A minibinder against a HigB family toxin

The target is a HigB family toxin from a type II toxin-antitoxin system of Spirochaetota. Its binding site spans helix, strand and loop, with nonpolar and aromatic side chains lying among charged ones.

Target sequence: MLMNLMNEAKMLKETKRYSAVKKDLDVFRAKLKKCKATCFQEFKEDFPSADQVGNKTIAVCIDIRGNNYRLIIENFYALQRTYFVKFMNHKDYDRKYRS

The starting design is a minibinder of 91 residues: MRRESRRAAKKALALVEKLREEPGLVTEALVEEVETFILSIEVLPPEQAETYAGFFRGRADDYAEDGDEEDFRESARFLIEDLRGIVEELS

The predicted pose of the binder on its target:
Amino acid sequence: MLMNLMNEAKMLKETKRYSAVKKDLDVFRAKLKKCKATCFQEFKEDFPSADQVGNKTIAVCIDIRGNNYRLIIENFYALQRTYFVKFMNHKDYDRKYRS
Amino acid sequence: MRRESRRAAKKALALVEKLREEPGLVTEALVEEVETFILSIEVLPPEQAETYAGFFRGRADDYAEDGDEEDFRESARFLIEDLRGIVEELS
Repeated sequence: MLMNLMNEAKMLKETKRYSAVKKDLDVFRAKLKKCKATCFQEFKEDFPSADQVGNKTIAVCIDIRGNNYRLIIENFYALQRTYFVKFMNHKDYDRKYRS
Repeated sequence: MRRESRRAAKKALALVEKLREEPGLVTEALVEEVETFILSIEVLPPEQAETYAGFFRGRADDYAEDGDEEDFRESARFLIEDLRGIVEELS
């Protein structure tokens, strides 16, 4: 069963102000639709830039457009569902998560 | 186990439905109550029950942070659909 992005509309709404990354996010969406990962290690094989965020095993940060942007998601592997949390540039990400 | 699980699922469903209808009612105590009901659905594999409880906890925490009622309502709808299926399966 393939990973399903539960709140795609929210992701599209929150990212539309970053018009330069539309293609990169389309690639992410297409790649997620083919993803059969059942754990983080398998997910990282499909998304090599993925890192776990904080102390939650389901929270994942992915680099978008190299290191310019960070996509934060939660992967619910038992349900094969992905939830969009936030999209931000690396400066804001570093300030929030590198304290 | 089946009757008890159905009762727990119905309680979780009713409470999540109430919170979806009126997100301003969400409190830490009610979130804990939803988690408790979900984790009491013993016919579910423990990993699935924990995932549903964690999903709701995460969405409630997001709502507390950003105040986005529409996002909370939509996320609650996803959980409601699954809980309804569980209740029906146990009927």

The binder initially presents its third and fourth helices to the target's M6, F76, A78, L79 and Y83, and forms salt bridges with the target's K10, E74 and R81. All structures and outcomes described here are computed predictions for the interface, not measurements.

With E47->Q, in the third helix, the binder may well hold the target much as before, according to the prediction. The glutamate rests against the target's A78, whereas the glutamine only grazes it. Neither that contact nor the negative charge seems to count for much, and the starting design is retained.

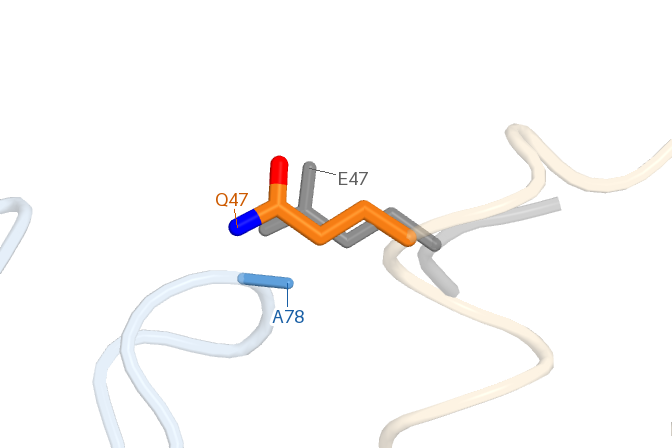
E47->Q beside the target's A78, with the old side chain in gray, the new one in orange and target residues in blue. The close-ups each come from a single predicted structure, whose polar contacts are dashed; the discussion ignores those that don't recur across predictions.

The computed call for F55->V, also in the third helix, is that binding is sharply up. The phenylalanine lies against the target's M6, F76 and Y83; valine keeps both aromatic partners and gives up M6. Elsewhere, the binder's T51 gains contact with the target's A78, and its D66 forms a salt bridge with the target's K10 while nearing the like-charged E14. The binder's E47 and S75 lose their packing against the target's A78 and Y83, respectively. The smaller side chain plausibly lets the helix settle into a better position. This variant becomes the best design so far.

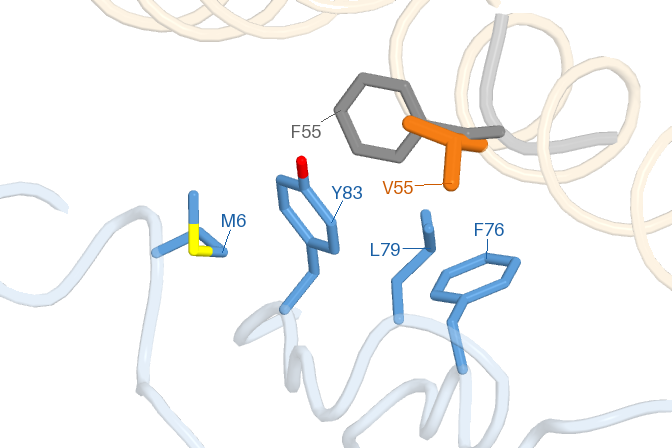
F55->V with the target's M6, F76, L79 and Y83.

For D71->E, in the fourth helix, the model expects binding to fall steeply. The aspartate lies against the target's K10 and pairs with its charge. Glutamate offers the same charge on a chain one methylene longer, yet the variant cannot be placed reliably on the target. Reach may therefore matter as well as charge, and the aspartate stays.

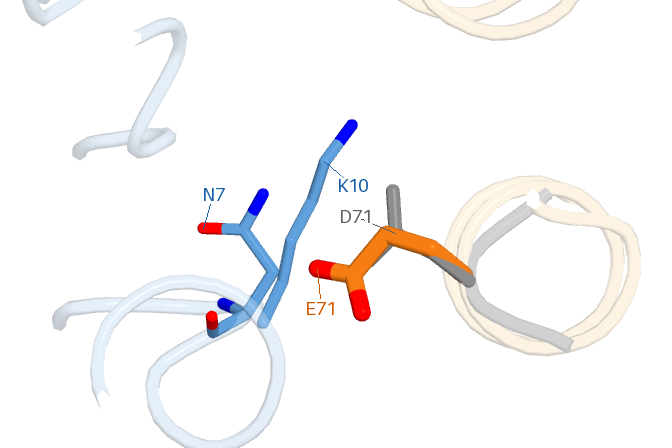
D71->E, overlaid on the earlier design's pose, with the target's N7 and K10.

The predicted grip of the D68->E variant loosens greatly. In the loop between the third and fourth helices, the aspartate forms a salt bridge with the target's K13, close to the target's acidic E14. Glutamate hardly meets K13, and the binder's D71 abandons the target's K10 for K13, approaching E14 as it does so. The longer side chain appears to upset a network of charge pairs, and the swap is dropped.

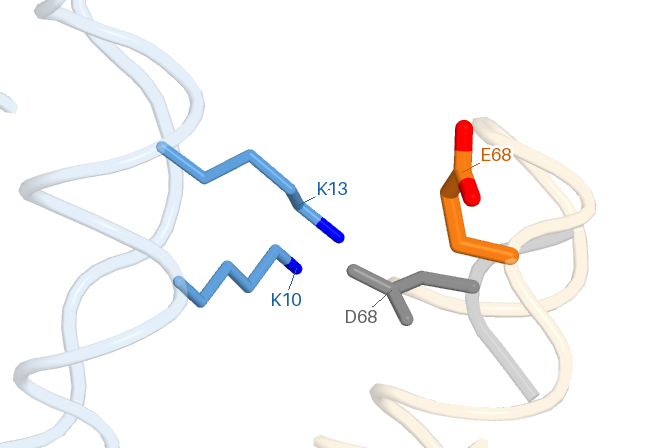
D68->E with the target's K10 and K13.

With Y52->F, in the third helix, the binder is predicted to bind far less avidly. Both rings sit against the target's L79, so the contacts do not explain the loss. The only chemical difference is the hydroxyl group, and the design keeps its tyrosine.

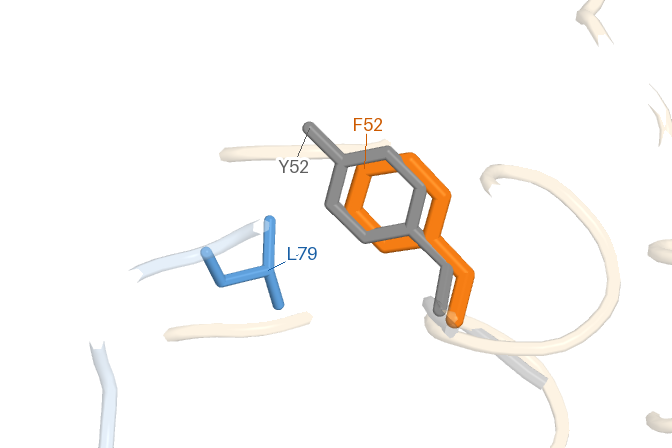
Y52->F beside the target's L79.

The call for R59->I is that modelled binding is far down. From the third helix, the arginine forms a salt bridge with the target's E74 and lies along the target's Y83. Isoleucine is shorter, branched and uncharged, and with it the model finds no dependable arrangement of the complex. Loss of the charge pair and of reach is a likely cause. The swap is discarded.

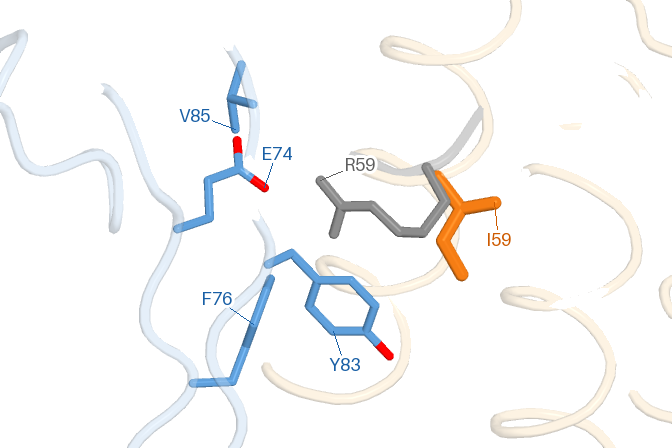
R59->I, overlaid on the earlier design's pose, with the target's E74, F76, Y83 and V85.

For D71->T, the model expects a large fall in binding. Threonine is close to aspartate in size but cannot form its salt bridge with the target's K10, and the binder's placement becomes uncertain. A short polar side chain is evidently not enough here, so the aspartate remains.

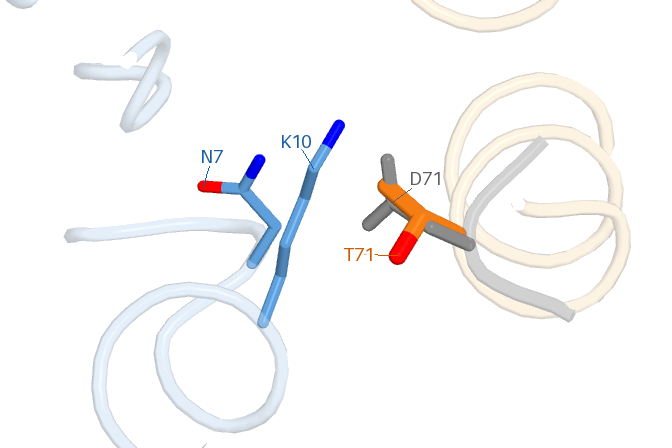
D71->T, overlaid on the earlier design's pose, with the target's N7 and K10.

The modelled grip of the Y52->V variant slackens severely. Valine is nonpolar, but it may be too short to replace the tyrosine ring against the target's L79. No trustworthy complex emerges in which to check this, and the variant is set aside.

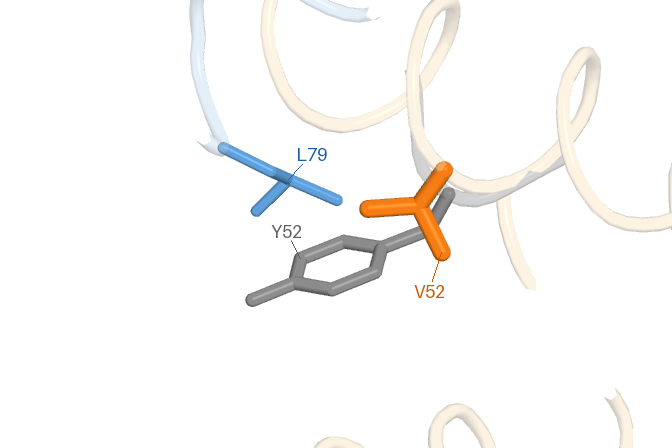
Y52->V, overlaid on the earlier design's pose, with the target's L79.

With D66->S, at the end of the third helix, the binder is expected to bind less avidly. The aspartate pairs with the target's K10, which serine only brushes. The binder's D62 takes up a salt bridge with that lysine, but the binder's R59 also comes near it, placing two positive charges together. Neither the substitute bridge nor relief from repulsion by the target's E14 seems to repay the loss, and the aspartate is kept.

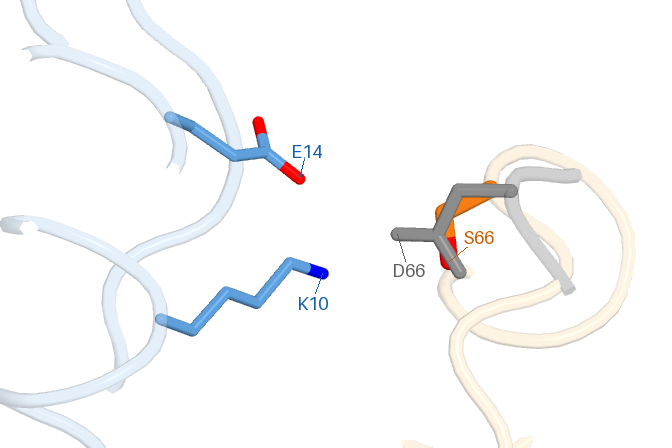
D66->S with the target's K10 and E14.

For D71->Q, the computed verdict is that binding is sharply down. Glutamine is both longer than aspartate and neutral, so it cannot reproduce the charge pair with the target's K10. The model does not settle on a bound position, and the swap is not adopted.

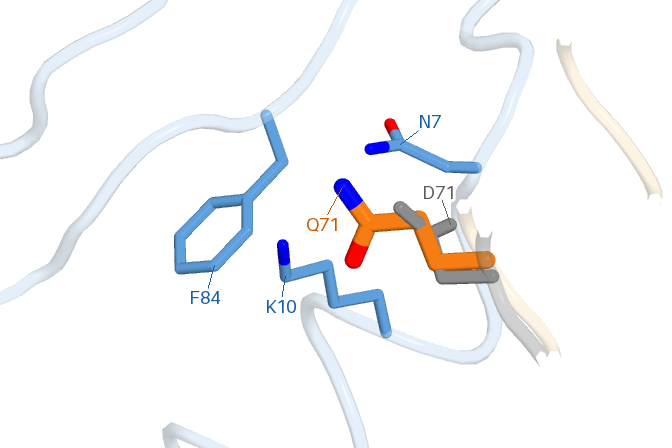
D71->Q, overlaid on the earlier design's pose, with the target's N7, K10 and F84.

For T51->N, in the third helix, the model expects binding to rise. The threonine nestles against the target's F76, A78 and L79. Asparagine preserves those contacts and adds hydrogen bonds to the backbone of the target's Y77, A78 and L79. A loop often leaves backbone groups free to pair, and a side-chain amide can both donate and accept hydrogen bonds, which probably accounts for the gain. The best design so far now carries F55->V/T51->N.

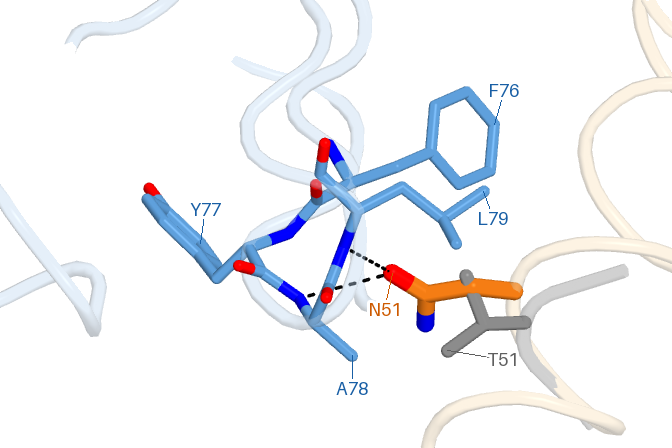
T51->N with the target's F76, Y77, A78 and L79.

The predicted grip of the E47->D variant neither tightens nor loosens appreciably. In the best design so far the glutamate only skims the target's A78, and the shorter aspartate fits against it more closely. That contact appears to add little, and the swap is not carried forward.

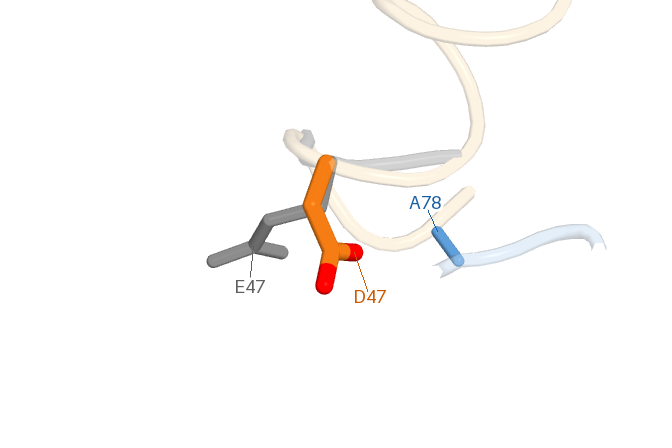
E47->D beside the target's A78.

With R59->F, the binder is predicted to bind far less avidly. An aromatic ring could in principle replace the arginine's contact with the target's Y83, but it has no charge to offer the target's E74. The complex becomes too uncertain to interpret, as it does with isoleucine, which suggests that nonpolar contact alone is insufficient. The arginine stays.

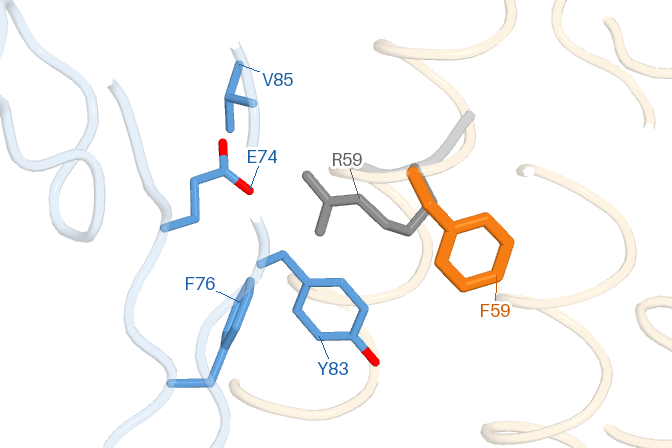
R59->F, overlaid on the earlier design's pose, with the target's E74, F76, Y83 and V85.

The call for E47->I is that computed binding is essentially flat. Isoleucine, like the glutamate, makes only glancing contact with the target's A78. The binder's N51 loses its hydrogen bond to the backbone of the target's L79, at no evident net cost. The best design so far is unchanged.

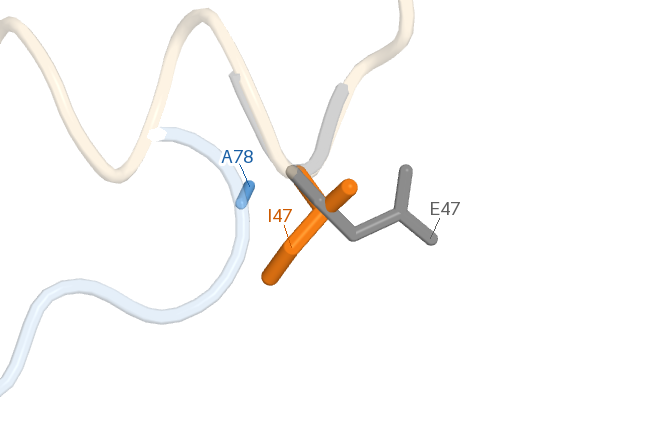
E47->I beside the target's A78.

For D66->L, the model expects binding to fall. Leucine gives up the salt bridge with the target's K10 and makes scant contact with either that lysine or the neighbouring E14. The binder's D62 again pairs with the lysine, apparently without making up the difference. A small polar residue and a larger nonpolar one fare alike, which points to the missing charge, and the aspartate is retained.

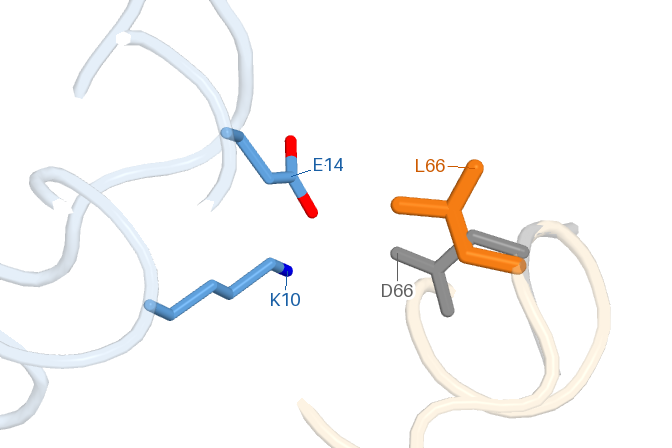
D66->L with the target's K10 and E14.

The modelled grip of the Y52->W variant loosens greatly. Tryptophan puts a larger ring system where the tyrosine meets the target's L79, and the binder no longer has a well-defined placement. Bulk may contribute, but smaller residues also do poorly, so the position seems to need something particular to tyrosine. The swap is dropped.

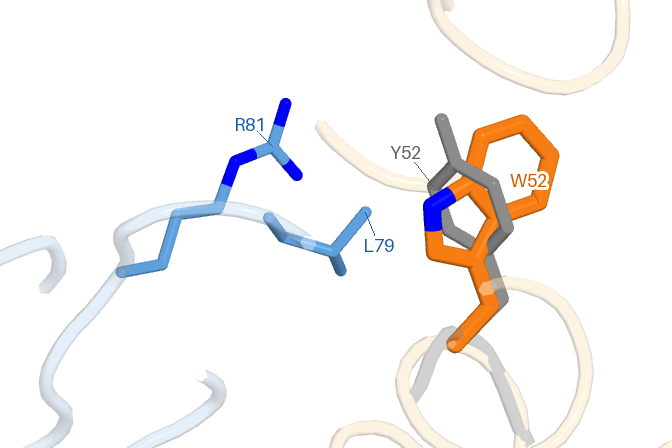
Y52->W, overlaid on the earlier design's pose, with the target's L79 and R81.

The best design overall is F55->V/T51->N. Its interface is modelled with confidence, and it is predicted to bind far better than the starting design.

Final sequence: MRRESRRAAKKALALVEKLREEPGLVTEALVEEVETFILSIEVLPPEQAENYAGVFRGRADDYAEDGDEEDFRESARFLIEDLRGIVEELS

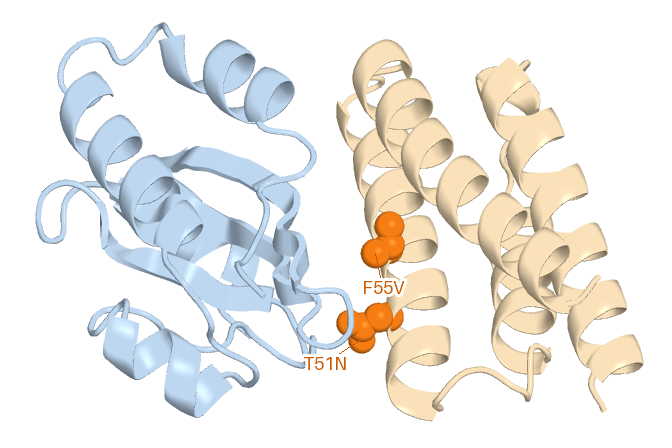
The whole final complex, with the target in pale blue, the binder in pale orange and the swapped side chains N51 and V55 as orange spheres.

Against this target, the predictions favor a binder whose third helix fits closely to the patch formed by the target's F76, L79 and Y83. Binder position 55 does better with a compact valine than with phenylalanine, and position 51 with an asparagine that can hydrogen-bond to the backbone of the target's loop from Y77 to L79. Position 52 favors tyrosine over phenylalanine, valine or tryptophan, for reasons the contacts leave open. Position 47 tolerates every replacement tried and gains from none.

Around that patch, the predictions favor complementary charges of suitable length: arginine at binder position 59 for the target's E74, aspartates at 66 and 71 for the target's K10, and aspartate at 68 for the target's K13. The final binder also pairs its E65 and D82 with the target's K96 and R81, respectively, and rests its F78 on the target's M6, although no variant tests these contacts. The swaps to avoid are those that remove the charge at binder position 59, 66 or 71, along with the seemingly mild lengthening of aspartate to glutamate at 68 or 71.